Antibody variants against an avian SH3 domain-binding glutamic acid-rich-like protein

The starting design is an antibody Fv that sits against a helix and the adjoining loop and strand of its target, SH3 domain-binding glutamic acid-rich-like protein from Neognathae.

Target sequence: MVIRVFVASSSGSVAIKKRQQDVVRFLEANRIEFEEVDITMSEEKRQWMYKNIPEDRQPAQGNPLPPQIFSDDRYCGDYDGFFESKESNTVFSFLGLKPSLASKES

Starting design: VH: QITLKESGPTLVKPTQTLTLTCTFSGFSLSTGGIGVSWIRQPPGKALEWLASIYAHLPNIYNPSLKSRLTVTKDTSKNQVVLTMTNMDPVDTATYYCARALKLGLDYWGQGTLVTVSS VL: DIQMTQSPSSLSTSVGDRVTITCRASQDISDDLAWYQQKPGKAPKLLIYDATSLQSGVASRFSGSGSGTDFTFTISSLQPEDVATYFCQQLYSLRLTFGQGTKLEIK

Computed backbone of the complex, before any changes:
Amino acid sequence: MVIRVFVASSSGSVAIKKRQQDVVRFLEANRIEFEEVDITMSEEKRQWMYKNIPEDRQPAQGNPLPPQIFSDDRYCGDYDGFFESKESNTVFSFLGLKPSLASKES
Amino acid sequence: QITLKESGPTLVKPTQTLTLTCTFSGFSLSTGGIGVSWIRQPPGKALEWLASIYAHLPNIYNPSLKSRLTVTKDTSKNQVVLTMTNMDPVDTATYYCARALKLGLDYWGQGTLVTVSS
Amino acid sequence: DIQMTQSPSSLSTSVGDRVTITCRASQDISDDLAWYQQKPGKAPKLLIYDATSLQSGVASRFSGSGSGTDFTFTISSLQPEDVATYFCQQLYSLRLTFGQGTKLEIK
Repeated sequence: MVIRVFVASSSGSVAIKKRQQDVVRFLEANRIEFEEVDITMSEEKRQWMYKNIPEDRQPAQGNPLPPQIFSDDRYCGDYDGFFESKESNTVFSFLGLKPSLASKES
Repeated sequence: QITLKESGPTLVKPTQTLTLTCTFSGFSLSTGGIGVSWIRQPPGKALEWLASIYAHLPNIYNPSLKSRLTVTKDTSKNQVVLTMTNMDPVDTATYYCARALKLGLDYWGQGTLVTVSS
Repeated sequence: DIQMTQSPSSLSTSVGDRVTITCRASQDISDDLAWYQQKPGKAPKLLIYDATSLQSGVASRFSGSGSGTDFTFTISSLQPEDVATYFCQQLYSLRLTFGQGTKLEIK
């Protein structure tokens, strides 16, 4: 099982860059194994991300914005879902990881 | 298969700078949650962690040695380099690099003995 | 920083005996503790992770227990090949620290 974080490395949005950084730093500080998937230079990766977000979790308008988080091919959520899971101390459940890791936050 | 190997000088003089290279295979430092740690062990003594390097964090250093240590990486070459300044005979030790996971240091290099003497 | 205190510093016992080594952390580290075996002239080998989980390929006579601040490493029946130095290590912090080691010998 591999956590994948879809990011746009050359986004012009300060907010998107900060959100991406918040996710990757949290995962790294907890030594959760993950891959960054940079969609900036790959239409294939961007289209995969759009296609694999469940229809009922797609934005009402426009395209989903990074960061987007997957466990293998299973959609975990976007930044708002990640942030909410941190506030409720359910990040490991949000990621599909075993609860014994959920006692660690940083 | 995962391997790590330390390389560099085995003898340095006091005040010189030690430079050691860890060359590894079977994993990448571009993968989040995986790091490389440097550990030393003076002959017959305990293990001492020196530094760790990860893809998405500032380098982490042992506070008692921080002013003397620098780690750098070359992800394309699968290498990590440790630099330790102002070497002293008390720094004589076997130096290891190891793959660092949340679980522990699961793969270690064979180690290289570095002797510091005149 | 988190200090790890191992006990005893050395131990001499007989083949077949139960061996117990303890490790205490200066603060709560949950279950983020590893145990290593180091034979003379060799790099350490990871035996136990998350305080109680046996690393793949490690003999079942080795076990770990505890959480929080007090941890125990056990060899259920000592074998001649178990002569080594054993270390605990916390991984709760990114600033890793080791216990001072326990040298195990056979009488």

HC and LC mark the binder's heavy and light chains, each numbered sequentially. HC H56 lies against target V24 and F34 and hydrogen-bonds to E28 and E36, flanked by HC Y54 and L57. The backbones of HC G32 and G33 bond to target F34 and E28 respectively, while both chains meet target R31.

Structures and outcomes are computed, not measured: changes in binding reflect how a model rates each variant's predicted interface. Each round builds on the current lead, initially this design.

1. What do LC L91E and S93E do? They are predicted to be damaging. In CDR-L3, L91 donates or accepts a backbone hydrogen bond with target R31, and S93 grazes that arginine. Glutamates might seem natural partners for it, but the variant cannot be placed reliably, so no new contacts explain the result.

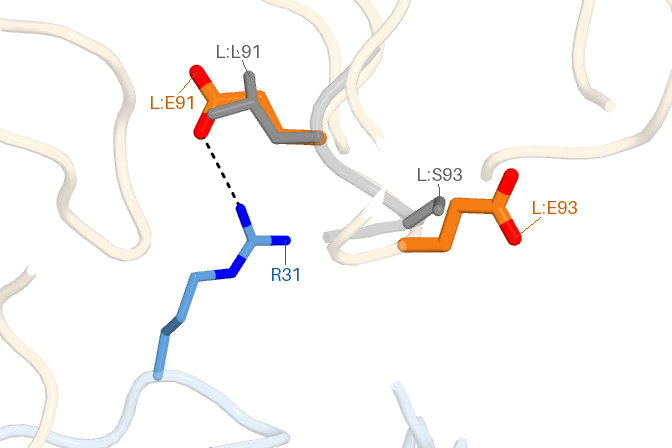
LC L91E and S93E near target R31, with old side chains gray, new ones orange and target residues blue. Here and below, any dashes link polar atoms that lie close in one sampled model; the text counts only contacts that most of the models share.

2. How does HC H56K fare with LC D32N? This pair is predicted to be damaging, and leaves the binding position uncertain. LC D32 has no stable contact to lose, which points tentatively to CDR-H2: a flexible lysine may not reproduce the histidine ring's fit against target V24 and F34, despite the nearby glutamates.

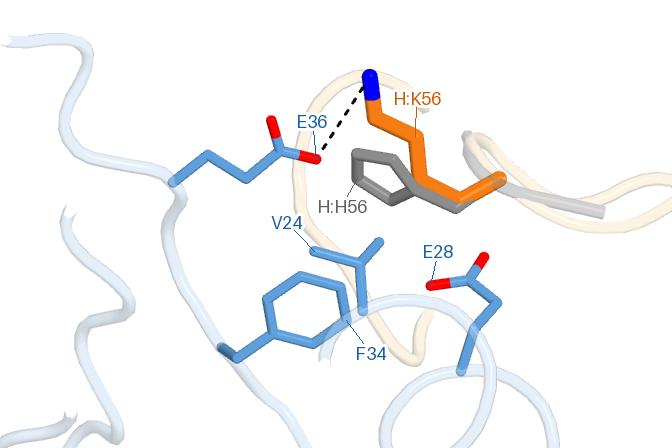
HC H56K with target V24, E28, F34 and E36.

3. What follows from HC G33Q and H56R? The prediction is strongly damaging. Both original residues hydrogen-bond to target E28, whereas the variant has no dependable placement. Glutamine may crowd a spot where glycine lets the CDR-H1 backbone approach closely, though arginine could also be responsible.

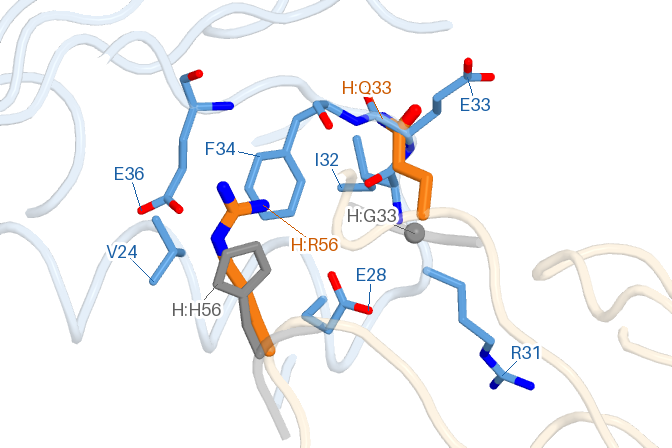
HC G33Q and H56R overlaid on the earlier pose, near target V24, E28, F34 and E36.

4. What if HC G32F, G33Y and L57N come together? They are predicted to be severely damaging, with no clear docking arrangement. Bulky rings may disrupt the glycines' backbone bonds to target F34 and E28, while polar asparagine replaces a leucine resting against target E28 and A29.

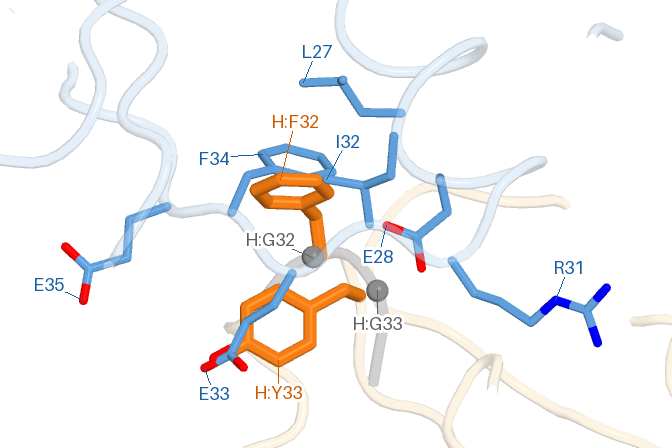
HC G32F and G33Y on the earlier pose, near target E28, E33 and F34.

5. How do HC H56K, L57I and K102L compare with the current lead? The combination is predicted to be very damaging. The old residues span the site, from H56 at target V24 and E36 to K102 at target R31. The new contacts are unresolved; H56K, shared with round 2, is a plausible contributor.

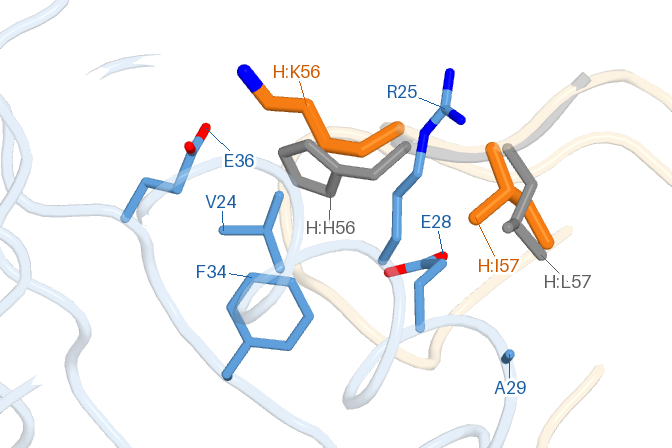
HC H56K and L57I on the earlier pose, near target V24, E28, A29 and F34.

6. What is the effect of HC I34R with K102E? It is predicted to be strongly damaging. I34 only brushes target E28 and E33, while K102 leans on target R31. No trustworthy pose emerges, so whether added bulk or altered charge matters more remains open.

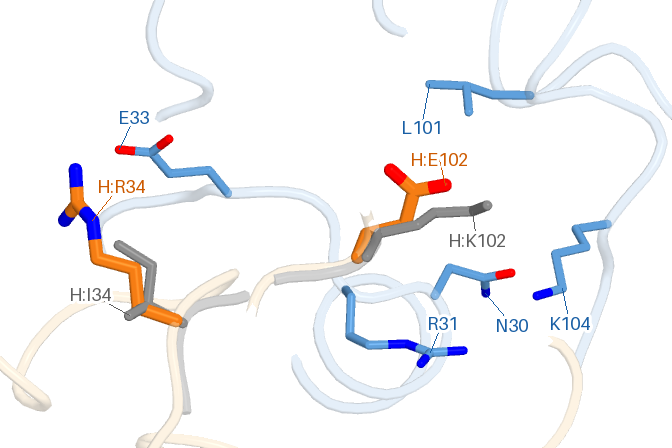
HC I34R and K102E on the earlier pose, near target R31, E33 and K104.

7. What happens with HC H56L plus LC S30R and L91I? These mutations are predicted to be highly damaging, and the complex is poorly defined. Leucine cannot make histidine's side-chain hydrogen bonds to target E28 and E36. LC S30 has no steady partner, but branching at LC 91 might disturb the backbone bond to target R31.

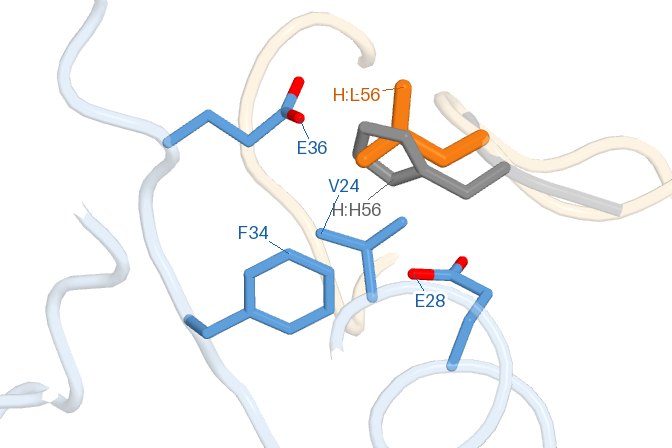
HC H56L on the earlier pose, with target V24, E28, F34 and E36.

8. Where do HC H56Y, L57I and L101G take the design? They are predicted to be strongly advantageous, and all enter the current lead. Y56 keeps histidine's packing against target V24, E28, F34 and E36, exchanging its side-chain hydrogen bonds for backbone bonds to R25 and E28. I57 stays against target E28, adds a backbone bond to it, and meets R25 instead of A29. G101, like the leucine, only skims target R31.

Elsewhere, HC T31 bonds to target E35, HC I34 meets target E33 and LC L94 meets target A29, while HC Y54 and K102 lose their packing against target R31. An aromatic ring combined with closer backbone pairing may explain the gain, but no single mutation can take the credit.

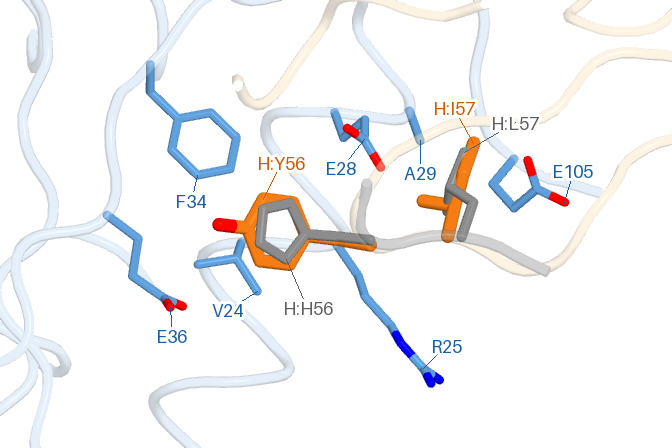
HC H56Y and L57I with target V24, R25, E28, F34 and E36.

9. What comes of HC G33T and Y56R with LC S93W? The set is predicted to be severely damaging. G33 and Y56 make backbone bonds to target E28, and S93 now makes one to target R31. The variant's placement is uncertain; as in round 3, losing both the glycine and the ring may spoil the fit.

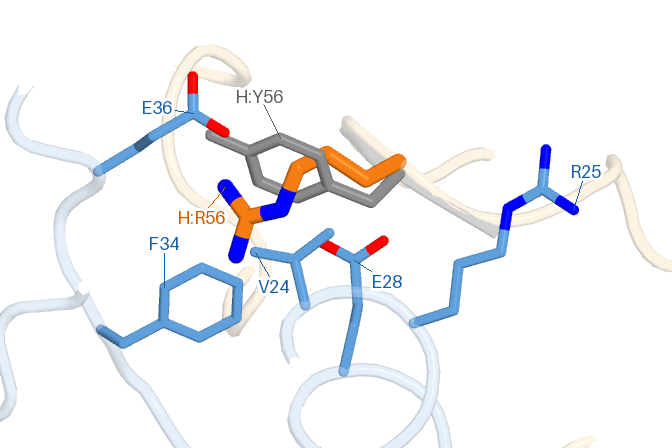
HC Y56R on the earlier pose, with target V24, R25, E28, F34 and E36.

10. How does the design respond to LC L91E and L94V? The change is predicted to be damaging. E91 retains the backbone bond to target R31 but loses leucine's packing there and gains no salt bridge. The shorter V94 only grazes target A29, where L94 sits snugly. Both positions appear to benefit from leucine's nonpolar bulk.

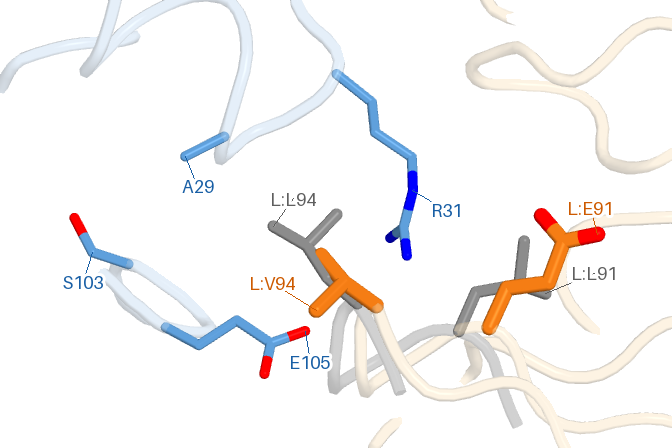
LC L91E and L94V with target A29, R31 and E105.

11. What about HC Y56I with LC L94H? Together they are predicted to be very damaging. I56 reaches target V24, R25 and E28 but loses tyrosine's contacts with F34 and E36. H94 keeps contact with target A29 and adds hydrogen bonds to its backbone and to R31. These bonds apparently cannot offset the ring's lost reach.

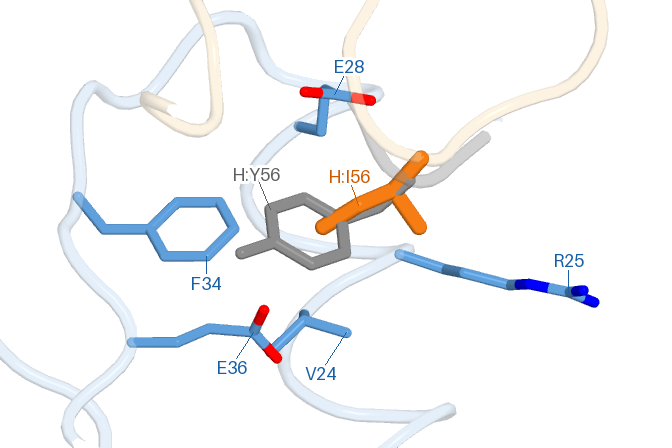
HC Y56I with target V24, R25, E28, F34 and E36.

12. What do HC A100I and K102R do in CDR-H3? The pair is predicted to be advantageous and joins the current lead. A100 has no steady contact, whereas I100 rests against target R31, and the backbone of HC G101 now bonds to that residue. R102 brings a like charge near target R31, which K102 only brushes. The added packing and bond may outweigh that repulsion, although neither mutation is tested alone.

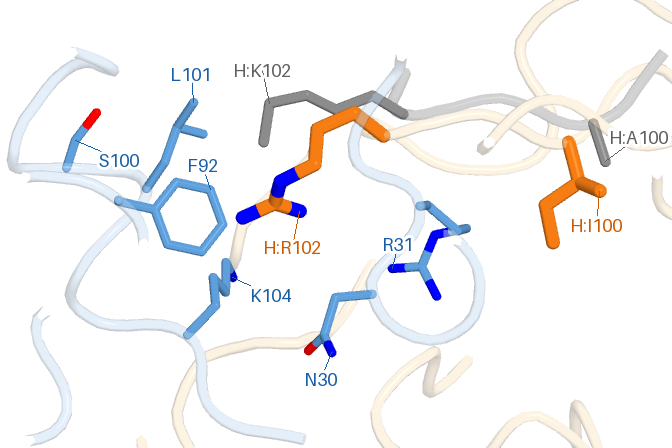
HC A100I and K102R with target N30, R31 and F92.

13. How do HC T31S and Y56N perform alongside LC S30K? They are predicted to be highly damaging, with no reliable pose. Serine lacks the methyl group of T31, which adjoins target E33, and asparagine is probably too small to cover target V24, F34 and E36 as tyrosine does. LC S30 has no lasting contact.

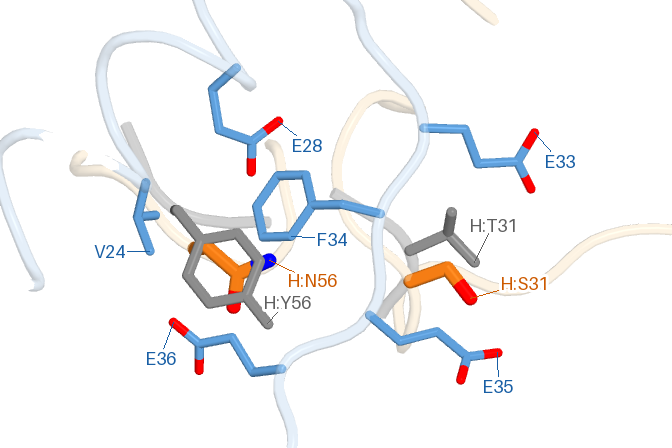
HC T31S and Y56N with target V24, E28, E33, F34 and E36.

14. What results from HC G33A, I34L and G101S? Though chemically modest, the changes are predicted to be severely damaging. G33 and G101 make backbone bonds to target E28 and R31 respectively, and I34 lies against target E33. The variant has no settled placement, perhaps because even small side chains strain loops shaped by glycine.

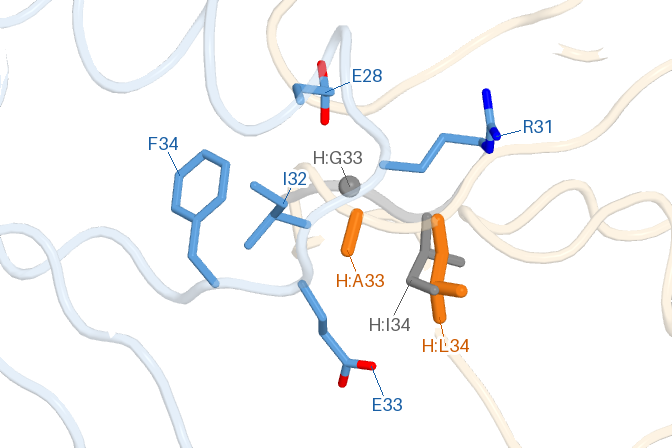
HC G33A and I34L on the earlier pose, near target E28, R31 and E33.

15. How does HC T31Q fare with A55M? The outcome is predicted to be strongly damaging. T31 adjoins target E33, and the A55 backbone bonds to target E28. Longer side chains might obstruct this close approach, but the new geometry is too uncertain to tell.

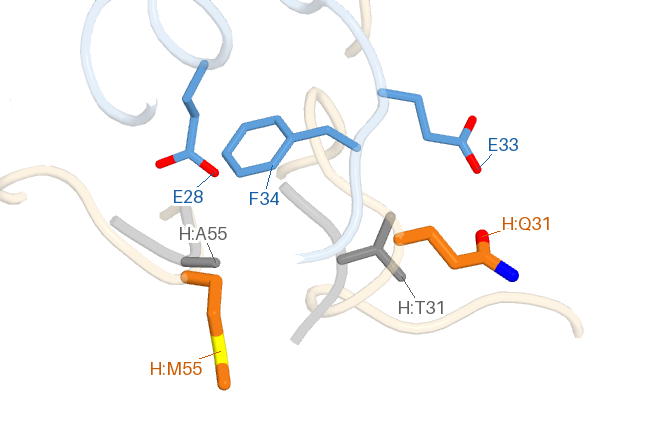
HC T31Q and A55M on the earlier pose, with target E28, E33 and F34.

16. What happens when HC G101D and R102G accompany LC D32W? This combination is predicted to be very damaging, and the binder shifts position. D101 meets target P99 in place of glycine's bond to R31, while G102 leaves target R31 and skims L97, K98 and P99. W32 trades a salt bridge with target K104 for contacts with F92, S93, G96 and K98. The new patch seems a poor substitute.

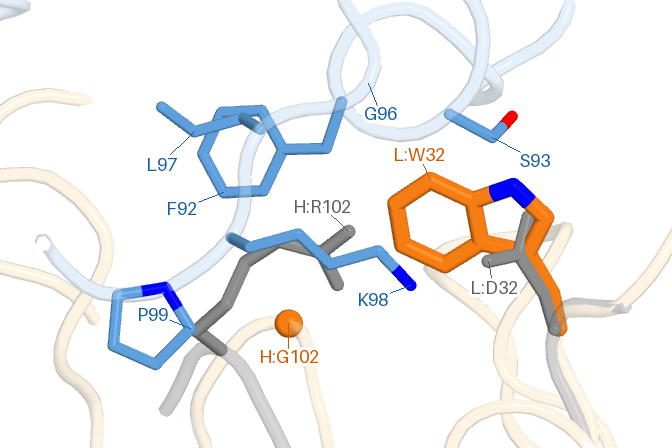
LC D32W and HC R102G, with the old binder overlaid on the new pose, near target F92, K98 and P99.

The best design overall comes from round 12. It carries HC H56Y, L57I, A100I, L101G and K102R, together predicted to be strongly advantageous over the start.

Final design: VH: QITLKESGPTLVKPTQTLTLTCTFSGFSLSTGGIGVSWIRQPPGKALEWLASIYAYIPNIYNPSLKSRLTVTKDTSKNQVVLTMTNMDPVDTATYYCARIGRLGLDYWGQGTLVTVSS VL: DIQMTQSPSSLSTSVGDRVTITCRASQDISDDLAWYQQKPGKAPKLLIYDATSLQSGVASRFSGSGSGTDFTFTISSLQPEDVATYFCQQLYSLRLTFGQGTKLEIK

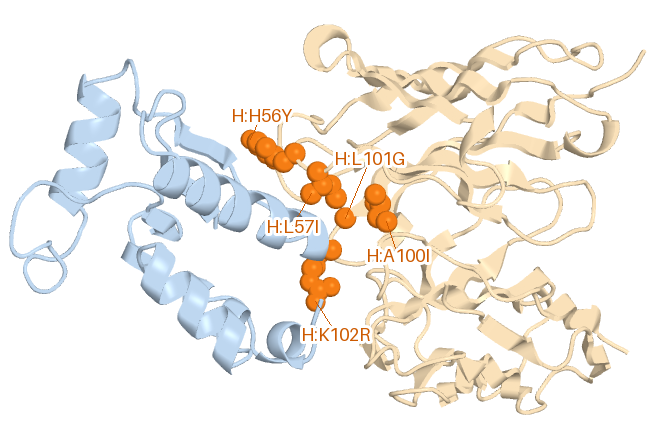
The final complex, with the target pale blue, the binder pale orange and side chains that differ from the start as orange spheres.

The predictions favor a binder organized around target E28 and R31. They favor an aromatic ring at HC 56, tyrosine in the best design, spanning target V24, E28, F34 and E36, with isoleucine beside it at HC 57. Small residues at HC G32, G33, A55 and G101 appear to let the backbone bond to target F34, E28 and R31. Nonpolar side chains suit HC 100 and LC 91 against target R31, and LC 94 against target A29. HC T31 and I34 cover target E33, and acidic LC D32 pairs with target K104.

Because every round combines mutations, these preferences are inferences. The predictions disfavor enlarging the small loop residues, replacing the HC 56 ring with a charged, aliphatic or small polar side chain, and giving up close packing merely to place an opposite charge near the target.